Target, a cold-shock DNA-binding domain protein from Alphaproteobacteria: MKLETNRMSQGTVKWFNTQKGYGFIDPDDSGNDVFVHITAVQNSGLNGLNEGQKVTYELEEQRNGKMAAVNLEVVE

Starting antibody Fv: VH: EVQLVESGGGLVQPGGSLRLSCAASGFTFNWHDMNWVRQAPGKGLEWVSWINFVDGLAYYADSVKGRFTISRDNAKNSLSLQMNSLRDEDTAVYYCAREVYGERYETIDVWGQGTTVTVSS VL: DIQMTQSPSSVSASVGDRVTITCRASQGISNGLAWYQQKPGKAPKFLIYAASSLQSGVPSRFSGSGSGTDFTLTISSLQPEDFATYYCLQDKNFPLTFGGGTKVEIK

This is the structural model for those sequences.
């Protein structure tokens, strides 16, 4: 299956709870909050996210049909 | 029309087992973390267990660790609590409780009416 | 574990009185605190989240304040339907912990 180039998105971490294992990003484009799982954060080389951090990310459809942020980078 | 309906309570002897169920309706169950909270007769509220909606990660109160198992079936909109090795101090009303999805602060916002578990000889 | 110390354990008050209930956390929990009302034989009812945010449909006589370790629920003018037991819950860290409850009795 040939993949198209994903558009990078940017947003601000709304909250992230390491004990619960997930959080949400407030996207810059005024869309709905974007779900982020701790596994995606760890796969991005990060230990966690903090409220107010600016991040770039890609949207990926999960096996359950939900969209999640992946390939995160903190940009301030 | 958000509803949580617990079932499976009853009388059981110490060392016995029960399985509680909670049927959810009126909301998208698959987007909410869920809790069990209990209340012994004449006592306050005690958190028992939590399970997330994503991958089934769960936490337990120390008083029930190793004896109780929380689980969920998102296809059936149901939450369960398997209770093994029951003790007198497990006697309580058990509430199924939903957490708010997508809020800045996740907290319990909807409660069922509870199911009674009595552990007695 | 974070212990929640709730006080007083009970209060008798008249209709129209101002009632203040406090919860103290053994560690800082920022604003990770909720308040619930429970009437005898009923499930708890959600009142306040994030220490001070009122849930939709809750009367404006209820208010919450505080941050860190010290939190307060205030009923500005007690009504007959406010006879109940009130609980705080810290929901920042596992295990989640409730305060011991405050029974509000109307004289």
């Amino acid at each position: 299956m040939k993949l198209e180039t994903n558009r990078m998105s940017q947003g601000t971490v709304k909250w992230f709870n390491t004990q619960k294992g997930y959080g949400f990003i407030d996207p810059d484009d005024s869309g709905n909050d974007v779900f982020v799982h701790i596994t995606a954060v760890q796969n991005s080389g990060l230990n966690g996210l903090n409220e107010g951090q600016k991040v770039t990310y890609e949207l990926e459809e999960q096996r359950n049909g939900k969209m999640a942020a992946v390939n995160l980078e903190v940009v301030e | 029309e958000v509803q949580l309906v617990e079932s499976g309570g009853g009388l059981v002897q110490p060392g016995g087992s029960l399985r509680l169920s909670c049927a959810a309706s009126g909301f998208t169950f698959n987007w909410h973390d869920m809790n069990w909270v209990r209340q012994a007769p004449g006592k306050g509220l005690e958190w028992v267990s939590w399970i997330n909606f994503v991958d089934g990660l769960a936490y337990y109160a120390d008083s029930v660790k190793g004896r109780f198992t929380i689980s969920r079936d998102n296809a059936k909109n149901s939450l369960s609590l398997q209770m093994n090795s029951l003790r007198d101090e497990d006697t309580a009303v058990y509430y199924c409780a939903r957490e708010v999805y997508g809020e800045r602060y996740e907290t319990i916002d909807v409660w069922g009416q509870g199911t009674t578990v009595t552990v007695s000889s | 574990d974070i212990q929640m110390t709730q006080s007083p354990s009970s209060v008798s008050a008249s209709v129209g009185d101002r009632v203040t209930i406090t919860c103290r956390a053994s560690q800082g929990i920022s604003n990770g605190l909720a308040w619930y009302q429970q009437k005898p034989g009923k499930a708890p009812k959600f009142l306040i989240y994030a220490a001070s945010s009122l849930q939709s449909g809750v009367p404006s006589r209820f208010s919450g304040s505080g941050s860190g370790t010290d939190f307060t629920l205030t009923i500005s003018s007690l009504q007959p339907e406010d006879f109940a037991t009130y609980y705080c819950l810290q929901d920042k860290n596992f295990p989640l912990t409730f305060g011991g409850g405050t029974k509000v009795e109307i004289k």

The site comprised the target's strand residues K14, W15, N17, Y22, F24, F35, H37 and K66 and its loop residues Q19, K20, E51 and N64. Numbering runs sequentially along each chain, not by an antibody scheme. Nothing was assayed, and every structure and effect on binding was a model's prediction. Each round was built on the current lead, initially the starting Fv.

Round 1 substituted light-chain F to L at position 94, in CDR-L3. F94 had rested against target Q19 and K20, with a backbone hydrogen bond to Q19. After the substitution, the binder was predicted to hold the target about as tightly as the current lead did. L94 kept its interactions with Q19 but not K20. Light-chain N93 lost its hydrogen bond to Q19, while the light-chain K92 backbone gained one to target N17. The aromatic ring seemed dispensable, but the lead stayed as it was.

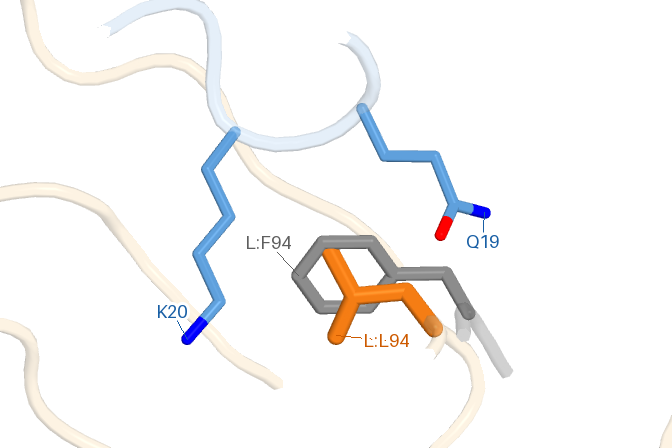
Light-chain F to L at position 94, with the old side chain in gray, the new one in orange, and target Q19 and K20 in blue. The close-ups each come from a single predicted structure, whose polar contacts are dashed; the text follows the consensus of the predictions, so the two can differ.

Round 2 combined heavy-chain N to D at position 30, in CDR-H1, with light-chain F to L at position 94. N30 had only grazed target K66, and F94 had contacted target Q19 and K20. Predicted affinity was retained, and the lead was unchanged. D30 remained at the fringe of K66, L94 again kept only Q19, and light-chain N93 again lost its hydrogen bond.

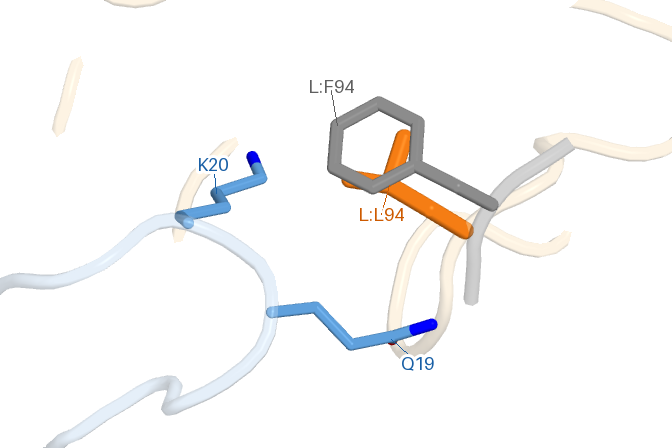
Light-chain F to L at position 94, beside target Q19 and K20.

Round 3 paired heavy-chain E to D at position 103, in CDR-H3, with light-chain N to Y at position 93, in CDR-L3. E103 had scarcely reached target W15, and N93 had hydrogen-bonded to target Q19. The computed verdict was unchanged binding, and neither was kept. The D103 backbone bonded to W15, while Y93 only brushed Q19, so gain and loss may have cancelled.

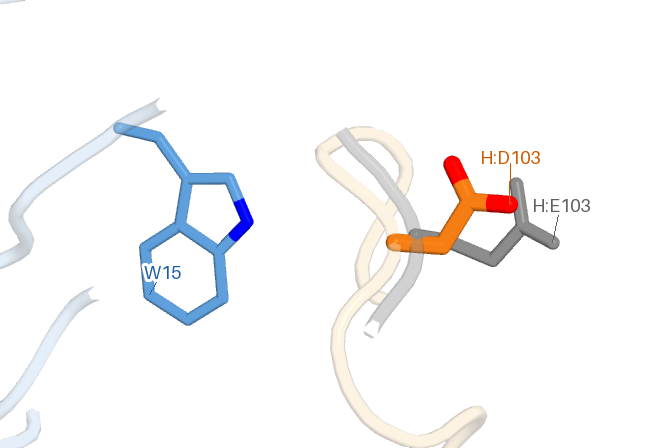
Heavy-chain E to D at position 103, beside target W15.

Round 4 made two heavy-chain substitutions, D to N at position 33 in CDR-H1 and Y to F at position 101 in CDR-H3. D33 had lain against target Y22 and hydrogen-bonded to it, and Y101 had leaned on target F24. Given this pair, the binder was expected to bind worse, and both were dropped. No reliable bound structure emerged. Losing either the charge or the hydroxyl could have been responsible.

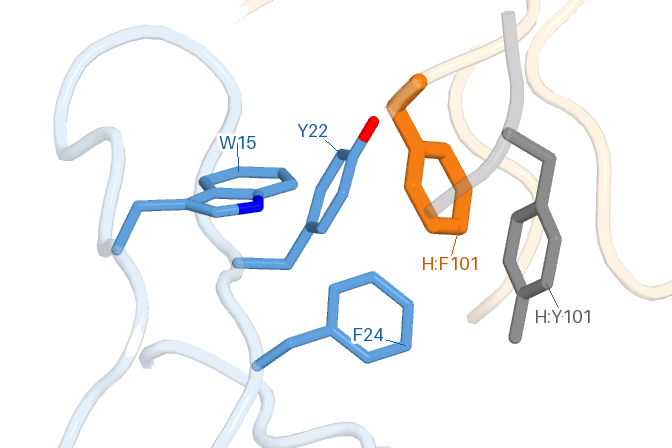
Heavy-chain Y to F at position 101, with target W15, Y22 and F24.

Round 5 substituted heavy-chain F to V at position 53, in CDR-H2, where F53 had packed against target Y22 and F35. Afterward, the modelled binder held the target more loosely than the current lead did, and it was set aside. Its position on the target was uncertain, but valine was probably too small to cover two aromatic residues as the phenyl ring had.

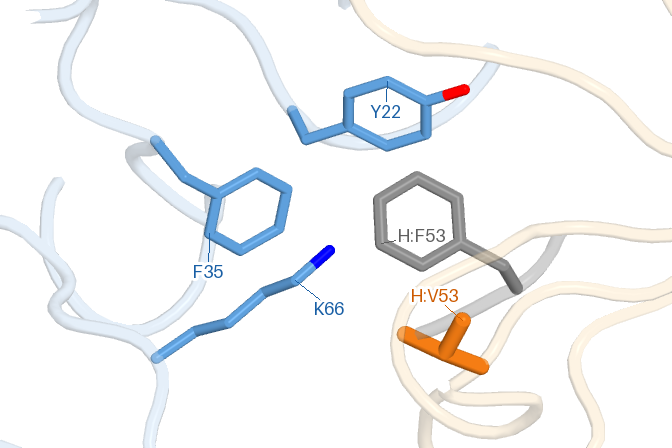
Heavy-chain F to V at position 53, with target Y22, F35 and K66.

Round 6 changed heavy-chain G to I at position 102 and E to S at position 103, both in CDR-H3. G102 had made glancing contact with target K14 and W15, and E103 with W15. Predicted affinity diminished versus the current lead, so the pair was discarded. The complex could not be modelled with confidence. A branched side chain in place of glycine may have restricted the loop, though neither substitution was tested alone.

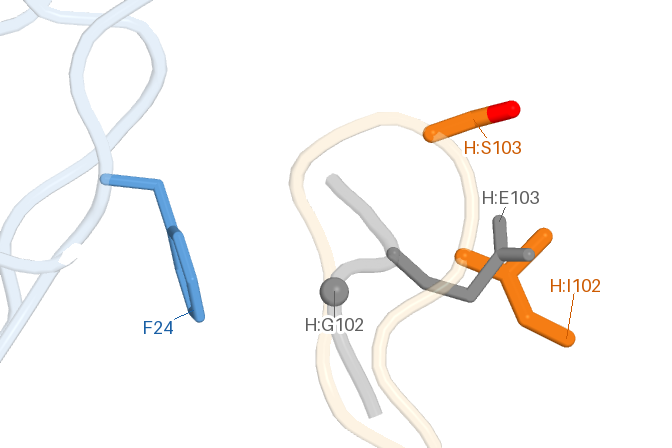
Heavy-chain G to I at position 102 and E to S at position 103, laid onto the earlier design's pose near target F24.

Round 7 substituted heavy-chain D to L at position 55, in CDR-H2. D55 had hydrogen-bonded to target H37. The predicted verdict was reduced binding, and D55 stayed. There was no dependable structure to inspect, but a leucine side chain cannot form hydrogen bonds, which suggested that H37 needed its polar partner.

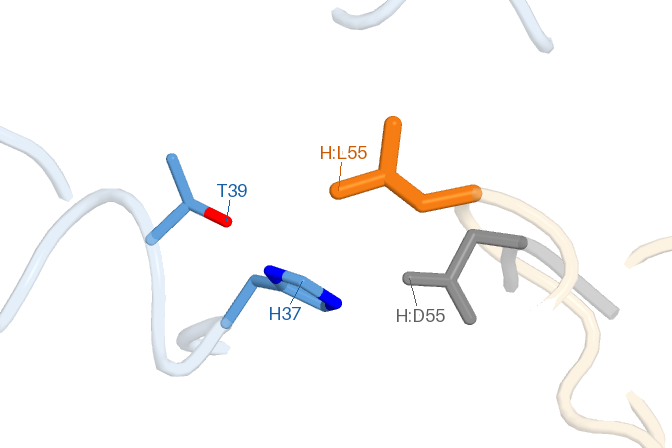
Heavy-chain D to L at position 55, with target H37 and T39.

Round 8 substituted heavy-chain V to Y at position 54, in CDR-H2. V54 had sat against target Y22 and F35. With tyrosine there, the binder was expected to bind much as before, so V54 remained. Y54 lay against target F35 and H37, hydrogen-bonded to Q62 and made a backbone bond to R63. It left Y22, however, and heavy-chain N52 lost its bond to the target K20 backbone, perhaps offsetting the longer reach.

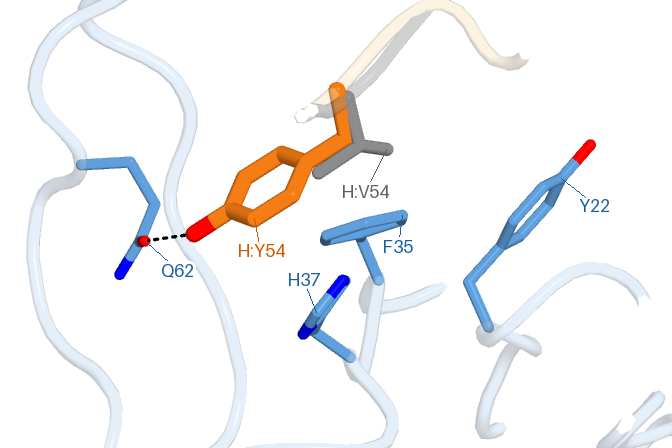
Heavy-chain V to Y at position 54, with target Y22, F35, H37 and Q62.

Round 9 substituted heavy-chain L to Y at position 57, in CDR-H2. L57 had only skimmed target Q19 and K20. After this change, the binder was predicted to hold on more loosely than the current lead, which was kept. The variant had no trustworthy pose, and leucine's faint contacts did not explain the decline.

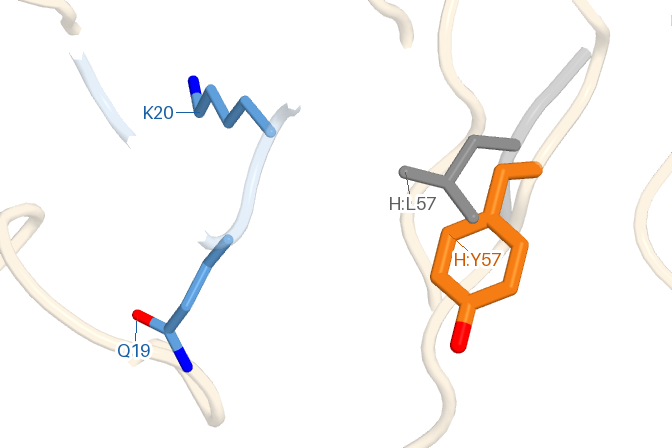
Heavy-chain L to Y at position 57, beside target Q19 and K20.

Round 10 substituted heavy-chain R to H at position 104, in CDR-H3. R104 had rested on target E51 and formed a salt bridge with it. Computed affinity was retained, and R104 stayed. H104 still lay against E51 and hydrogen-bonded to it, suggesting that a polar contact could stand in for the charge pair in this design.

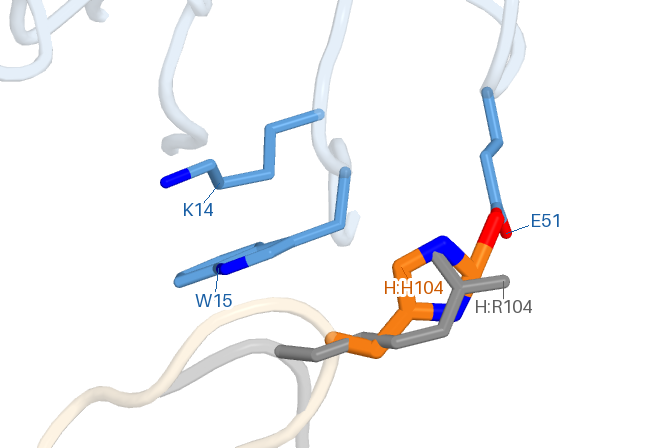
Heavy-chain R to H at position 104, with target K14, W15 and E51.

Round 11 substituted heavy-chain N to D at position 30 alone. N30 had been just within reach of target K66. The computed verdict was improved binding, and this variant became the current lead. D30 formed a salt bridge with K66, a plausible benefit of placing an acid beside a lysine. Neither the bridge nor the gain had appeared alongside light-chain L94 in round 2, so the effect seemed to depend on context.

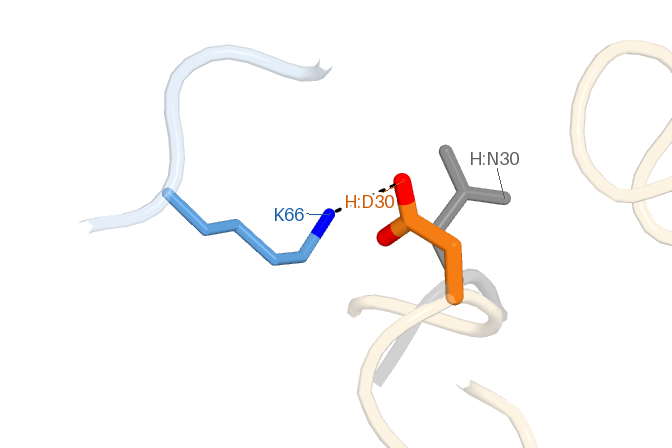
Heavy-chain N to D at position 30, beside target K66.

Round 12 substituted heavy-chain E to Y at position 103. In the current lead, the E103 backbone had hydrogen-bonded to target W15. Given tyrosine, the binder was expected to bind worse, and the substitution was dropped. The binding geometry was unresolved, although a bulky ring may have fitted poorly in this part of CDR-H3.

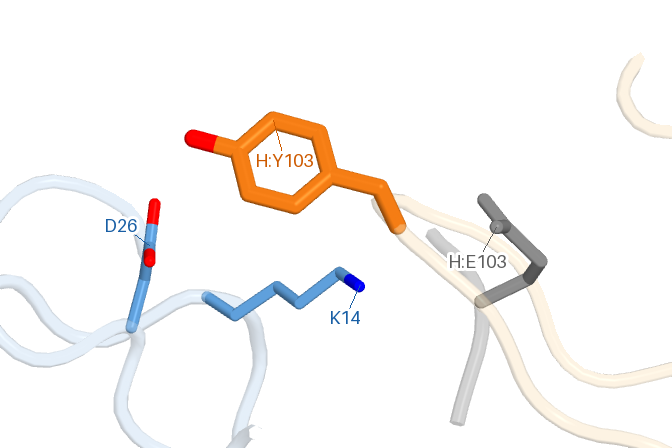
Heavy-chain E to Y at position 103, laid onto the earlier design's pose near target K14 and D26.

Round 13 substituted heavy-chain E to T at position 103, again replacing the glutamate whose backbone had bonded to target W15. Afterward, the binder was predicted to hold the target far more tightly than the current lead did, and T103 was carried forward. Its backbone bonded to target K20. Heavy-chain R104 settled against target W15, hydrogen-bonded to the K14 backbone and used its own backbone to bond to N17. Heavy-chain W31 lost packing with target F35, as did heavy-chain E106 with W15 and K20. The small, branched, neutral threonine probably let the loop reseat, which shortening to aspartate in round 3 had apparently not achieved.

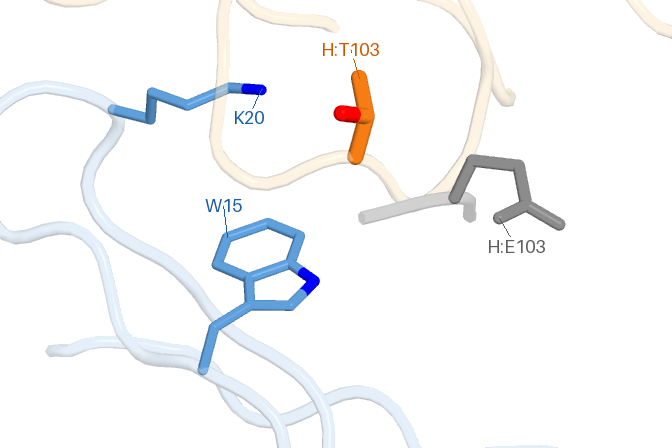
Heavy-chain E to T at position 103, with the old binder laid onto the new pose near target W15 and K20.

Round 14 substituted heavy-chain W to K at position 31, in CDR-H1. W31 had lain against target K66. Predicted affinity was retained, leaving the lead unchanged. K31 put a positive charge close to that of K66, and the contacts did not explain why this was tolerated.

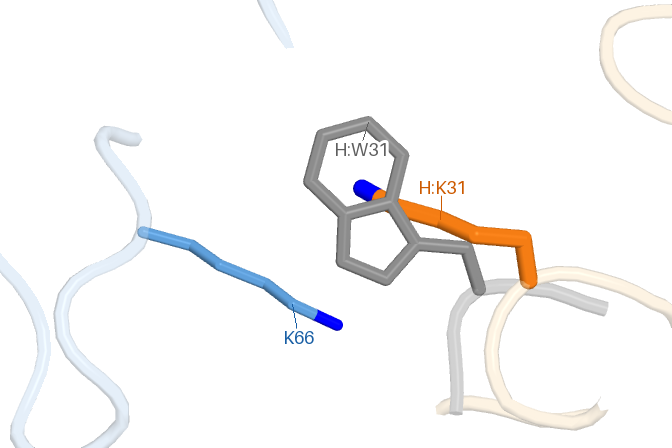
Heavy-chain W to K at position 31, beside target K66.

Round 15 combined heavy-chain W to Y at position 50, in CDR-H2, with light-chain N to K at position 93. W50 had pressed against target K20, while N93 by now hardly met target Q19. The predicted verdict was greatly reduced binding, and both were discarded. Y50 and K93 made much the same contacts as their predecessors, but heavy-chain G102, T103 and R104 lost their backbone bonds to target W15, K20 and N17, respectively. Heavy-chain E106 gained contacts with those same residues, apparently without compensating. A disturbed CDR-H3 was the likely cause, though it could not be assigned to either substitution.

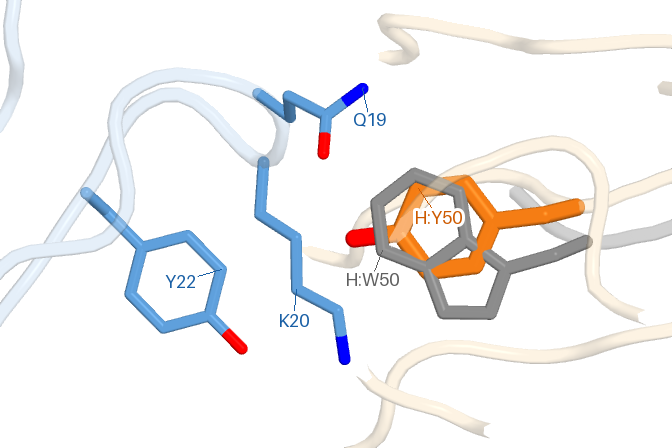
Heavy-chain W to Y at position 50, with target Q19, K20 and Y22.

Round 16 changed heavy-chain W to D at position 31 and D to V at position 33. W31 had contacted target K66, and D33 had a salt bridge to target K20 besides its packing and hydrogen bond with Y22. Given both, the binder was expected to bind far worse, and neither was kept. D31 touched K66 and formed a salt bridge with it, but V33 kept only the Y22 packing. Heavy-chain T103 lost its bond to K20, and heavy-chain R104 let go of target K14 and W15. Heavy-chain E106 gained packing with W15, and the light-chain D91 and K92 backbones bonded to target K20 and N17. Losing the acid at position 33 was a plausible cause, as in round 4, but was never isolated.

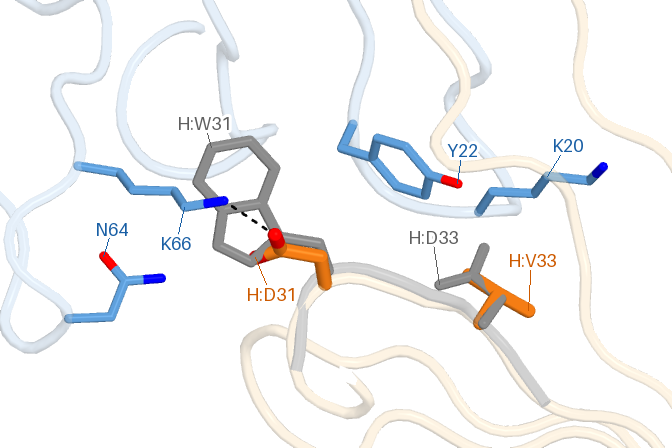
Heavy-chain D to V at position 33 and W to D at position 31, with target K20, Y22, N64 and K66.

Round 17 paired heavy-chain E to Y at position 106, in CDR-H3, with light-chain F to L at position 94. E106 had only grazed target N17 and K20, and F94 had rested on target Q19. After these substitutions, the binder was predicted to hold on more tightly than the current lead did, and both were kept. Y106 hydrogen-bonded to Q19 and lay against K20, while L94 kept the Q19 packing and added a backbone bond. Tyrosine can offer a ring to lysine's aliphatic stem and a hydroxyl to glutamine, which may have helped. L94 had been neutral in the starting Fv, but neither substitution was tested alone in this lead, so the credit went to the pair.

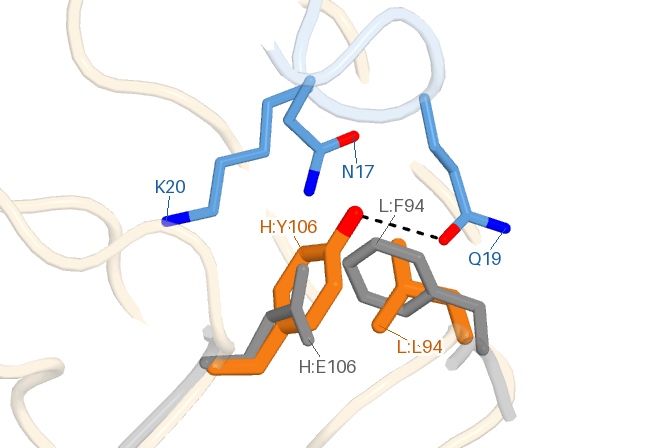
Heavy-chain E to Y at position 106 and light-chain F to L at position 94, with target N17, Q19 and K20.

The best design overall came from round 17: VH: EVQLVESGGGLVQPGGSLRLSCAASGFTFDWHDMNWVRQAPGKGLEWVSWINFVDGLAYYADSVKGRFTISRDNAKNSLSLQMNSLRDEDTAVYYCAREVYGTRYYTIDVWGQGTTVTVSS VL: DIQMTQSPSSVSASVGDRVTITCRASQGISNGLAWYQQKPGKAPKFLIYAASSLQSGVPSRFSGSGSGTDFTLTISSLQPEDFATYYCLQDKNLPLTFGGGTKVEIK

It carried heavy-chain D30, T103 and Y106 and light-chain L94. It was predicted to bind far better than the starting Fv, with moderate confidence in the modelled interface.

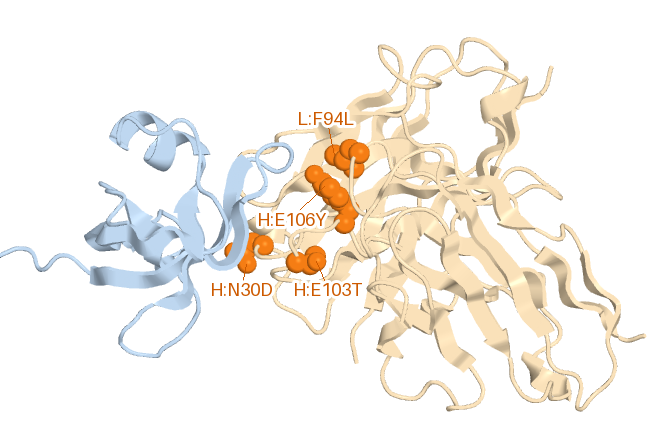
The whole final complex, with the target in pale blue, the binder in pale orange, and side chains that differ from the start as orange spheres.

Overall, the predictions favored a binder that surrounded target K20, using acids at heavy-chain positions 33 and 99, aromatic rings at 50 and 106, and hydrogen bonds from heavy-chain N52 and the CDR-H3 backbone. The target's aromatic patch of Y22, F24 and F35 was covered by heavy-chain F53 and Y101, with either valine or tyrosine at 54, while target H37 suited the polar heavy-chain D55. Target Q19 took hydrogen bonds from heavy-chain Y106 and the light-chain L94 backbone. Threonine at heavy-chain 103 gave the clearest gain, with neighboring G102 bonding to target W15 and R104 spanning target K14, W15, N17 and E51. An acid at heavy-chain 30 also helped, although its bridge to target K66 was not among the final contacts.

The predictions argued against valine at heavy-chain 53, leucine at 55, and tyrosine at 57 or 103. Paired substitutions that removed heavy-chain D33, W50 or G102 also fared poorly, and a new salt bridge did not appear to make up for disturbing the network around target W15 and K20.